The target is large ribosomal subunit protein uL18 from Tropheryma whipplei.

Target sequence: MSLTSRASARKRRHVRLRKKISGTCDRPRLSVTRSNRHVFVQAVDDISGKTLVSASTMEKDIRALELGKTERALAVGKLVAQRALAVGVKSAVFDRGGCKYTGRVAAVAEGAREAGLQT

Starting nanobody, numbered sequentially along the chain: EVQLVESGGRLVRTGGSLRLSCAASGRTSGLFANGWFRQAPGKEREVVAAIRVRGGSTWHADFVKGRFTISRDNAKNTVYLQMNSLKPEDTAVYYCAAHVFLGRYSPKFYWGQGTQVTVSS

Co-folded model of the target and the binder:
Amino acid sequence: MSLTSRASARKRRHVRLRKKISGTCDRPRLSVTRSNRHVFVQAVDDISGKTLVSASTMEKDIRALELGKTERALAVGKLVAQRALAVGVKSAVFDRGGCKYTGRVAAVAEGAREAGLQT
Amino acid sequence: EVQLVESGGRLVRTGGSLRLSCAASGRTSGLFANGWFRQAPGKEREVVAAIRVRGGSTWHADFVKGRFTISRDNAKNTVYLQMNSLKPEDTAVYYCAAHVFLGRYSPKFYWGQGTQVTVSS
């Protein structure tokens, strides 16, 4: 089995997961994307195709925090949840984007719950 | 660009009432939701209430439920915060906020300059 074949299988599984995980305007999908340095989170209404709110570790106020990657991810989770509440979003469906639920992805979810968003 | 102007903040006594207003101007065609935030000295800014432009659904933080009511006049692009049974703990700068969709993937978040509410004993 080649790496290209395994990568294709993972993409197909991710597409299937997204079909089961669908966001709405009232309960959007929290999509987490991470790189080696940064985390980007968006709350997506899949019916309209719009991002309702977002937050990332690239923002000035988050970059100014002298914290590790996991703690910054926690702050981003809190920030995106606060922004979601400000537009009337009380709950969201968490989408780890095919990533394991560990480390920074878990910290985003924890931060969002601490801010009062039900995931 | 959207501009938000808050008004109505002032000094009131404990138990009093106050109505804040926030008028939106500029490119408001994509206006999706309004919110009220507040920030007391030395504290983090917190969400007080929010309202959707379409449908008019509202949300209020637990610490203001039963006392504060957010509402909106769509014809005037103006959002209000009716504040009743005010407590000294409500003393803060109150900020109006707007979420505006300018395109499919580019929501913008706008703030007003804030209006001071002071509740005395």

All structures and binding changes here are computed predictions, not lab measurements.

The first variant is R54D/H99I/R104P. In the nanobody's CDR3, His99 rests against target Val87 and Arg104 grazes target Gly49, Lys50 and Thr51, while Arg54 in CDR2 has no lasting contact. The combination is predicted to diminish binding, so the starting sequence remains the working design. No reliable pose emerges. Losing the histidine ring or constraining the loop with proline could each be responsible.

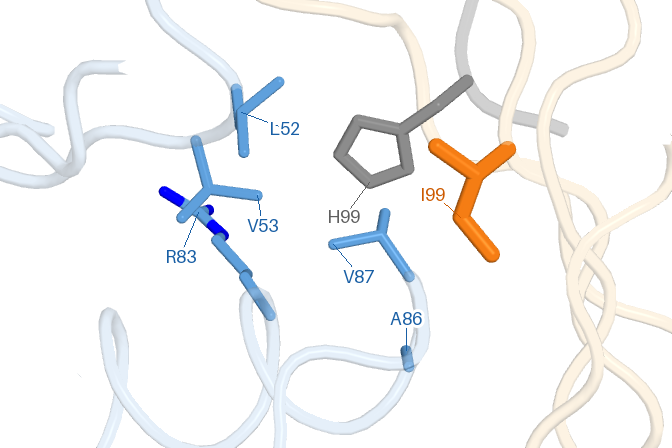
H99I with target Leu52, Val53, Arg83, Ala86 and Val87, showing the old side chain in gray, the new one in orange and target residues in blue. Throughout, dashed lines are the polar contacts of just the one model drawn; the text goes by what most predictions agree on, which may be fewer bonds.

H99W/R104T changes the same two CDR3 residues, the histidine on target Val87 and the arginine skimming target Gly49 to Thr51. The modelled interface deteriorates, and the nanobody's placement becomes uncertain. Tryptophan may be too large for the histidine's space, although the threonine could also contribute.

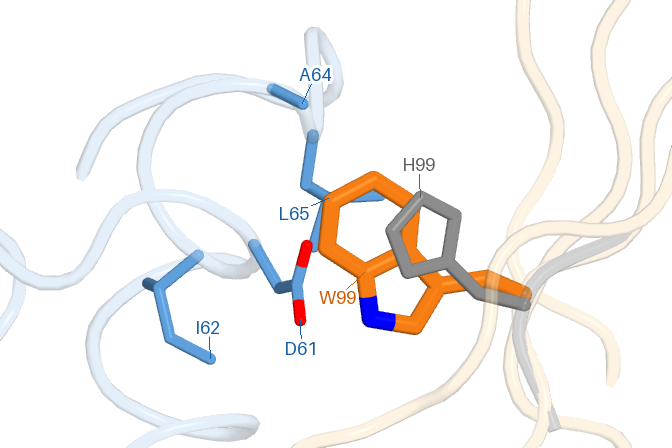
H99W with target Asp61, Ile62, Ala64 and Leu65, the earlier binder superposed on the new pose.

Next comes F32Y/Y105N. Phe32 in CDR1 lies against target Cys25, Leu52 and Val87, and Tyr105 in CDR3 just reaches target Gly49. The pair is predicted to boost binding slightly and enters the working design. Tyr32 keeps only the Val87 contact, while Asn105 forms a hydrogen bond to target Thr51. That bond is a plausible source of the gain.

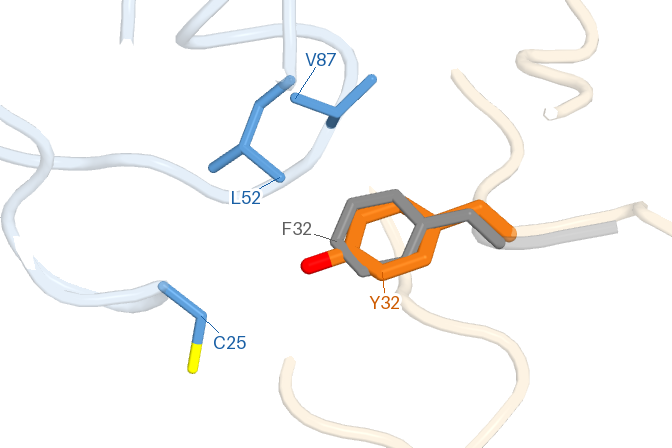
F32Y with target Cys25, Leu52 and Val87.

A33W/N105V replaces a CDR1 alanine that touches target Val87, along with the asparagine bonded to target Thr51. Predicted binding diminishes sharply, with no dependable pose. A tryptophan probably cannot fit where a methyl group already meets the target, and valine's side chain offers no hydrogen bond.

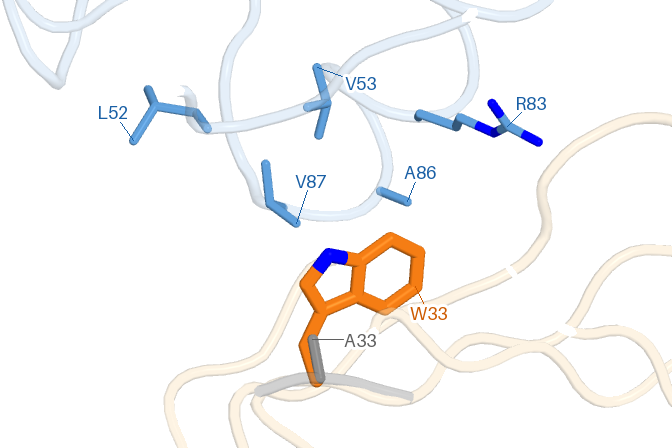
A33W with target Leu52, Val53, Arg83, Ala86 and Val87.

G35D/W59E/F109D alters one residue in each CDR. Gly35 lightly touches target Ala86, Trp59 lies on target Leu85 and Lys90, and Phe109 covers target Val53, Arg83 and Ala86. The modelled interface deteriorates greatly, and no convincing complex forms. The likely cost is exchanging two aromatic rings and a glycine for three carboxylates. Charged groups are expensive to bury on a largely nonpolar patch, even with basic residues nearby.

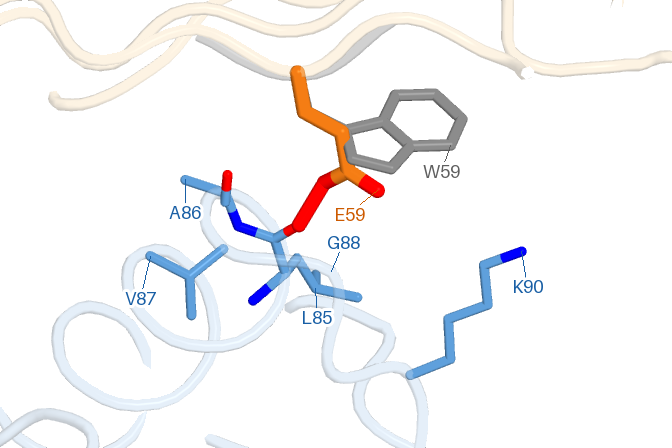
W59E with target residues Leu85 to Gly88 and Lys90.

R104S/P107R involves two CDR3 residues with only glancing contacts, Arg104 along target Ser48 to Thr51 and Pro107 at target Thr51 and Leu52. This variant is predicted to diminish binding. Its pose is too uncertain to explain why, though a long, charged arginine may be hard to accommodate beside the target strand.

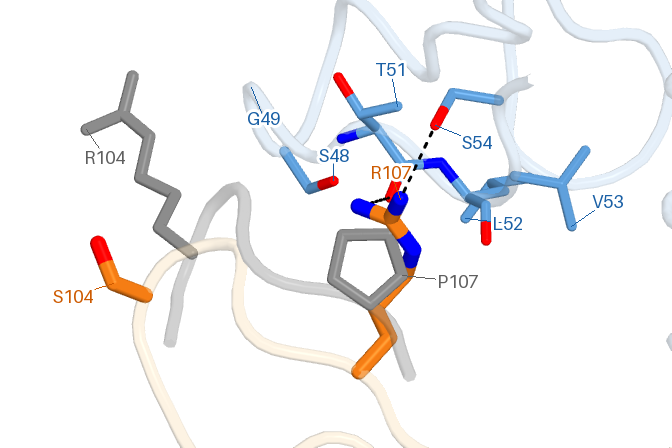
R104S/P107R with target Ser48, Gly49 and Thr51 to Ser54.

In R54E/R104D/N105R, the nanobody gives up the noncontacting Arg54, the loosely placed Arg104 and the asparagine bonded to target Thr51. Predicted binding is about the same, and the working design stays. Neither new acid engages the target. Arg105 bonds to the backbone of target Gly49 and pairs backbone to backbone with Thr51, and the backbone of binder Thr58 bonds to target Lys90. Lost packing may offset these gains, since binder Val47 leaves target Leu85 and binder Phe101 leaves target Thr51 and Leu52.

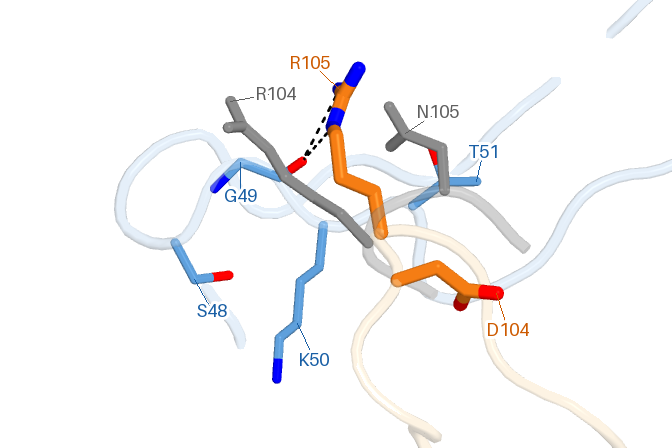
R104D/N105R with target Ser48, Gly49, Lys50 and Thr51.

Y32F/L102E/N105R reverts the tyrosine on target Val87, changes a CDR3 leucine with no stable contact, and again replaces the asparagine at target Thr51. The modelled interface holds roughly level, so nothing is carried forward. Phe32 regains target Cys25 and Leu52, and Arg105 repeats its bonds to the target backbone. Other contacts shuffle: binder His99, for example, picks up target Ala86 but loses a hydrogen bond to the target's Leu52 backbone. The gains and losses seem to cancel.

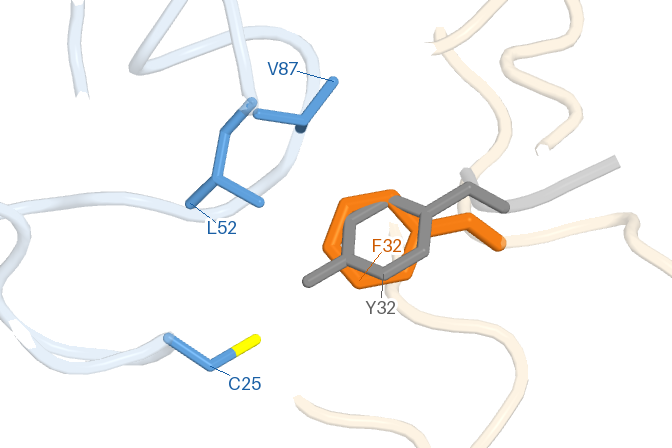
Y32F with target Cys25, Leu52 and Val87.

With A33Y/F101T/N105S, the residues replaced are Ala33 on target Val87, CDR3's Phe101 across target Lys50, Thr51 and Leu52, and Asn105 at target Thr51. Binding is predicted to diminish greatly, and the complex has no trustworthy pose. Crowding at binder position 33 is again a suspect, as is removing a broad ring from the target strand.

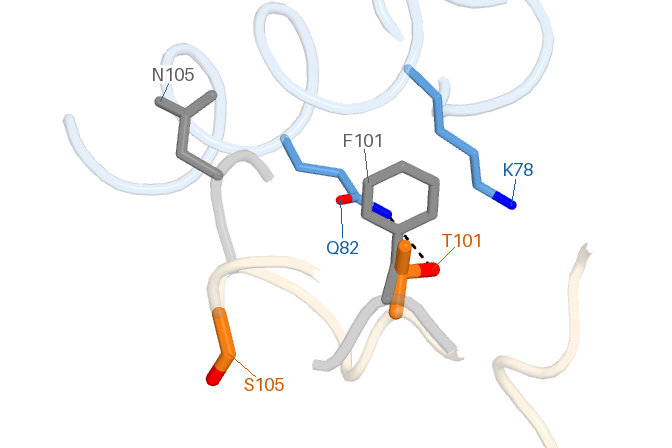
F101T/N105S with target Lys78 and Gln82, the earlier binder superposed on the new pose.

N34I/A50I changes two neighbours of target Ala86, which CDR1's Asn34 brushes and CDR2's Ala50 contacts directly. The modelled interface deteriorates severely, leaving the docking unresolved. Alanine against alanine suggests a close approach to the target helix, with little room for a branched isoleucine.

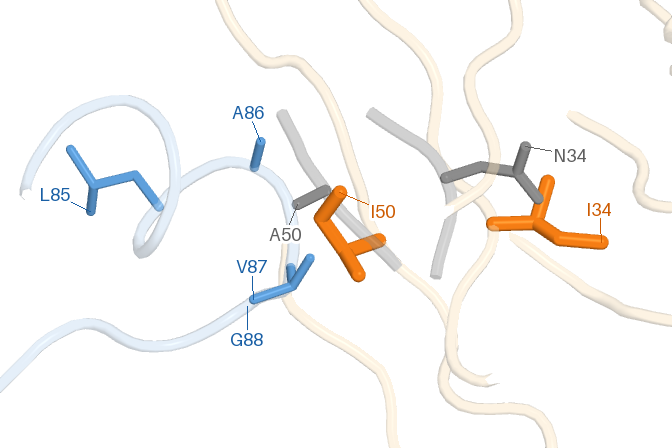
N34I/A50I with target Leu85, Ala86, Val87 and Gly88.

R52N/T58A lies within CDR2. Arg52 forms a salt bridge with target Asp26 and hydrogen bonds to the backbone of target Cys25 and Val87, whereas Thr58 only grazes target Lys90. The pair is predicted to diminish binding substantially, and no clear pose remains. Losing the arginine is the likelier cause, because asparagine has neither its reach nor its charge.

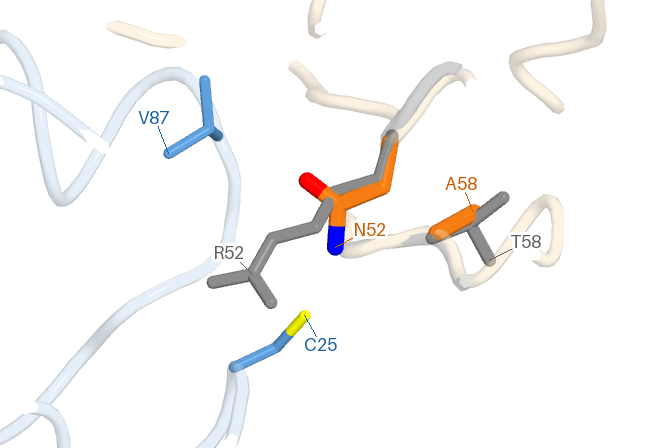
R52N/T58A with target Cys25 and Val87.

G35M/A50F/T58G revisits Gly35 and Ala50, both facing target Ala86, and Thr58 at the edge of target Lys90. Here the modelled interface deteriorates markedly, without a credible binding geometry. Two bulky side chains in place of very small ones would be expected to hold the target helix away, though their effects cannot be separated from that of T58G.

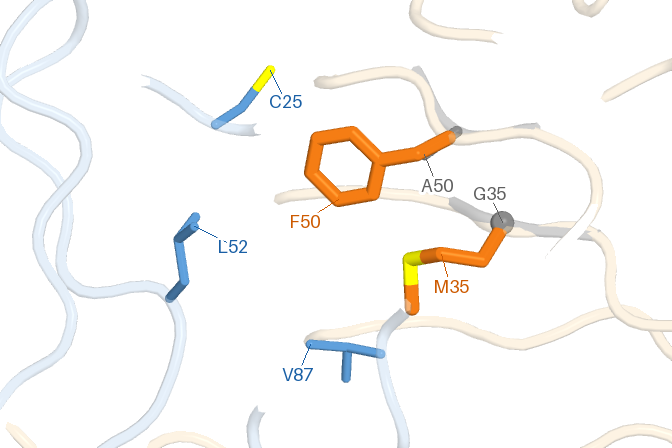
G35M/A50F with target Cys25, Leu52 and Val87, the earlier binder superposed on the new pose.

R54E/N105R replaces the free CDR2 arginine and the asparagine bonded to target Thr51, this time keeping binder Arg104. Predicted binding hardly moves, and the variant is set aside. Arg105 makes its backbone bond with target Thr51, framework Glu44 gains a salt bridge to target Lys78, and binder Val47 and His99 reach target Gln82 and Val53, respectively. The contacts do not explain the lack of a gain.

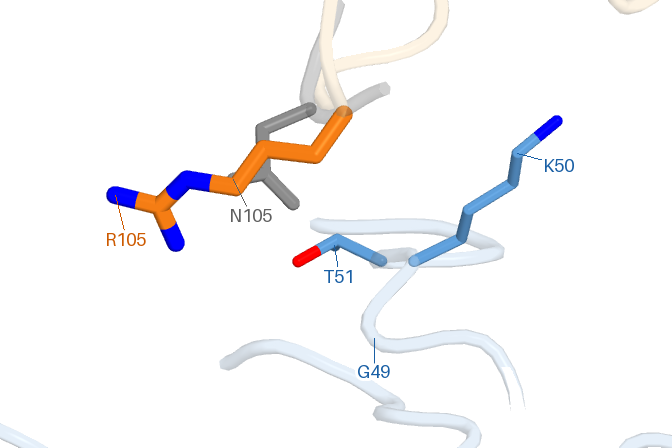
N105R with target Gly49, Lys50 and Thr51.

R104S/P107G returns to the arginine skimming target Ser48 to Thr51 and the proline just touching target Thr51 and Leu52. It is predicted to boost binding greatly and becomes the working design. Ser104 merely brushes target Lys50, but Gly107 and Asn105 now both form backbone-to-backbone hydrogen bonds with target Thr51, and Asn105 settles against target Gly49.

Proline lacks a backbone NH, while glycine supplies one and adds no bulk, which may let CDR3 pair with the edge of the target strand. Since R104S/P107R carried the same serine and fared worse, the residue at position 107 accounts for the difference between these two variants. The serine's own contribution is unknown.

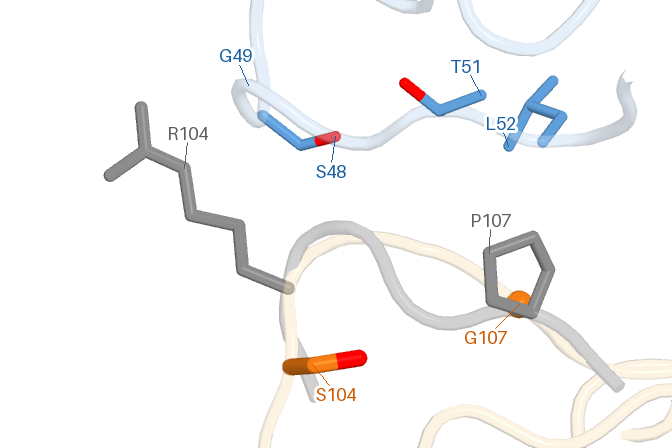
R104S/P107G with target Ser48, Gly49, Thr51 and Leu52.

R52M/N105L/F109W changes the arginine bonded to target Cys25, Asp26 and Val87, the asparagine along target Gly49 to Thr51, and the phenylalanine on target Val53, Arg83, Ala86 and Val87. The modelled interface deteriorates steeply and has no well-defined pose. Methionine cannot reproduce arginine's polar bonds, consistent with the R52N variant, and tryptophan may overfill the phenylalanine's site.

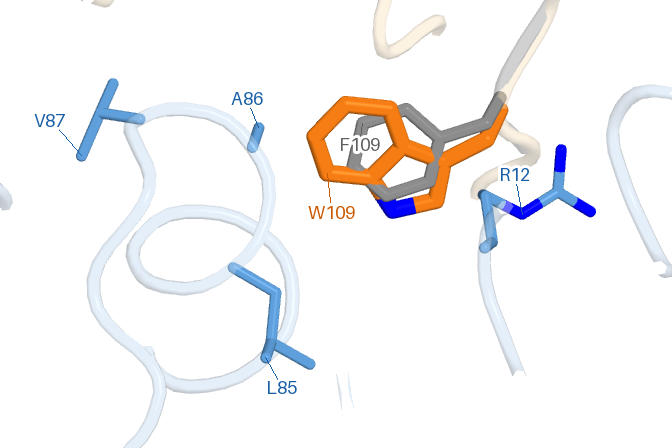
F109W with target Arg12, Leu85, Ala86 and Val87, the earlier binder superposed on the new pose.

A50V/S106Y enlarges the alanine on target Ala86 and a CDR3 serine in light contact with target Thr51. Predicted binding diminishes by a wide margin. Val50 touches target Ala86 and Val87, Tyr106 lies on target Thr51 and bonds to Gln42, and binder Arg52 and Asn105 add bonds to the target backbone. However, binder Tyr32 and Ala33 both lose target Val87, and binder Val47 loses target Leu85. The added bulk may lever the helix out of its seat, a cost the new hydrogen bonds apparently cannot repay.

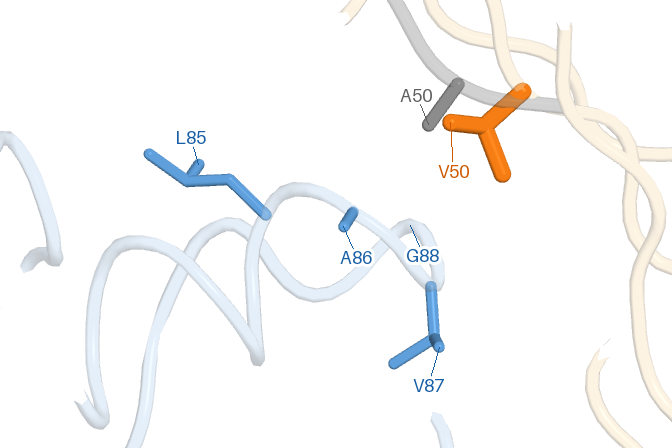
A50V with target Leu85, Ala86, Val87 and Gly88.

In R54E/L102E/S106T, Arg54 and Leu102 have no persistent target contact, and Ser106 grazes target Thr51. The modelled interface improves slightly, and all three mutations join the working design. The glutamates still make no steady contact, Thr106 touches as lightly as serine did, and binder Arg52 gains packing against target Gly88. Extra negative charge might suit this basic target, but both glutamates appeared in earlier neutral variants, so the cause is unclear.

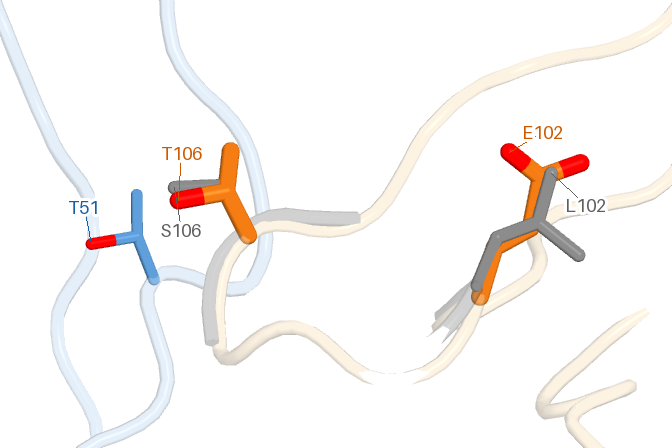
L102E/S106T with target Thr51.

Y32F/W59V/N105S replaces the tyrosine on target Val87, the tryptophan on target Leu85 and Lys90, and the asparagine along target Gly49 to Thr51. Predicted binding is essentially unchanged, so the working design stands. Phe32 recovers target Cys25 and Leu52, Val59 meets target Gly88 and Lys90, and binder Arg52 loses its Gly88 contact. Ser105 keeps the backbone bond with target Thr51, which suggests that the main chain matters more here than the side chain.

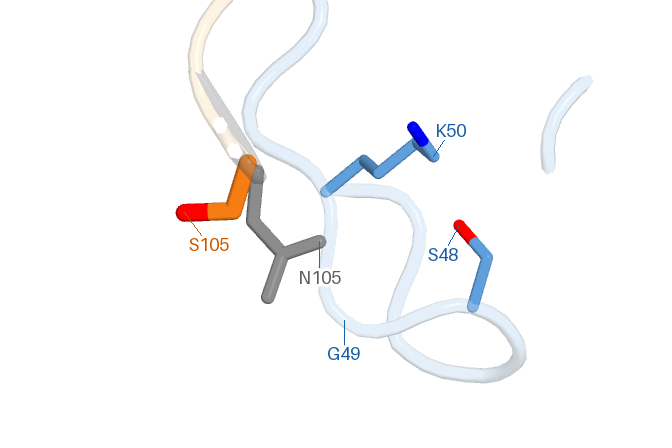
N105S with target Ser48, Gly49 and Lys50.

The best design overall carries F32Y/R54E/L102E/R104S/Y105N/S106T/P107G. Together these mutations are predicted to boost binding greatly over the start, and the interface is modelled with confidence.

Final sequence: EVQLVESGGRLVRTGGSLRLSCAASGRTSGLYANGWFRQAPGKEREVVAAIRVEGGSTWHADFVKGRFTISRDNAKNTVYLQMNSLKPEDTAVYYCAAHVFEGSNTGKFYWGQGTQVTVSS

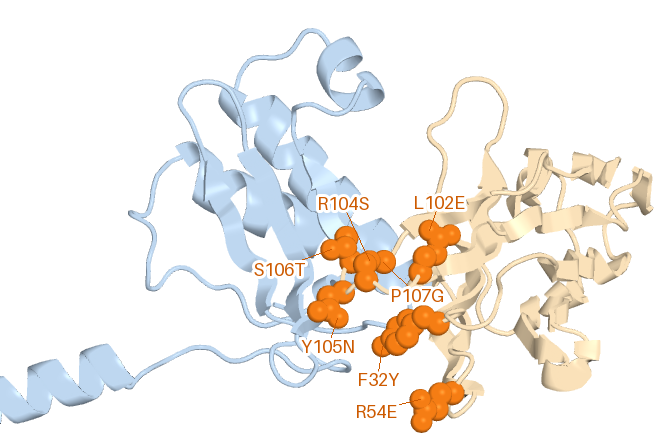
The final complex, with the target in pale blue, the binder in pale orange and side chains that differ from the start as orange spheres.

The predictions favor a close, largely nonpolar fit around the end of the target helix at Leu85, Ala86 and Val87. On the binder, that means small residues at positions 33, 35 and 50, surrounded by Phe37, Val47, His99 and Phe109. They also favor keeping binder Arg52, whose length and charge let it reach target Asp26 and the nearby backbone. Along the target strand, the preferred CDR3 lays Phe101 over target Lys50 and Leu52 and pairs its backbone with target Thr51 through residue 105 and a glycine at 107.

There is more freedom elsewhere in the binder. In the combinations tried, position 32 accepts phenylalanine or tyrosine, 59 accepts tryptophan or valine, 105 accepts asparagine, serine or arginine, and 54 and 102 accept glutamate. Because mutations came in groups, these preferences are inferences. The predictions argue against adding bulk at the small positions facing the helix, burying acids there, replacing Arg52, or gaining peripheral hydrogen bonds at the expense of the central packing.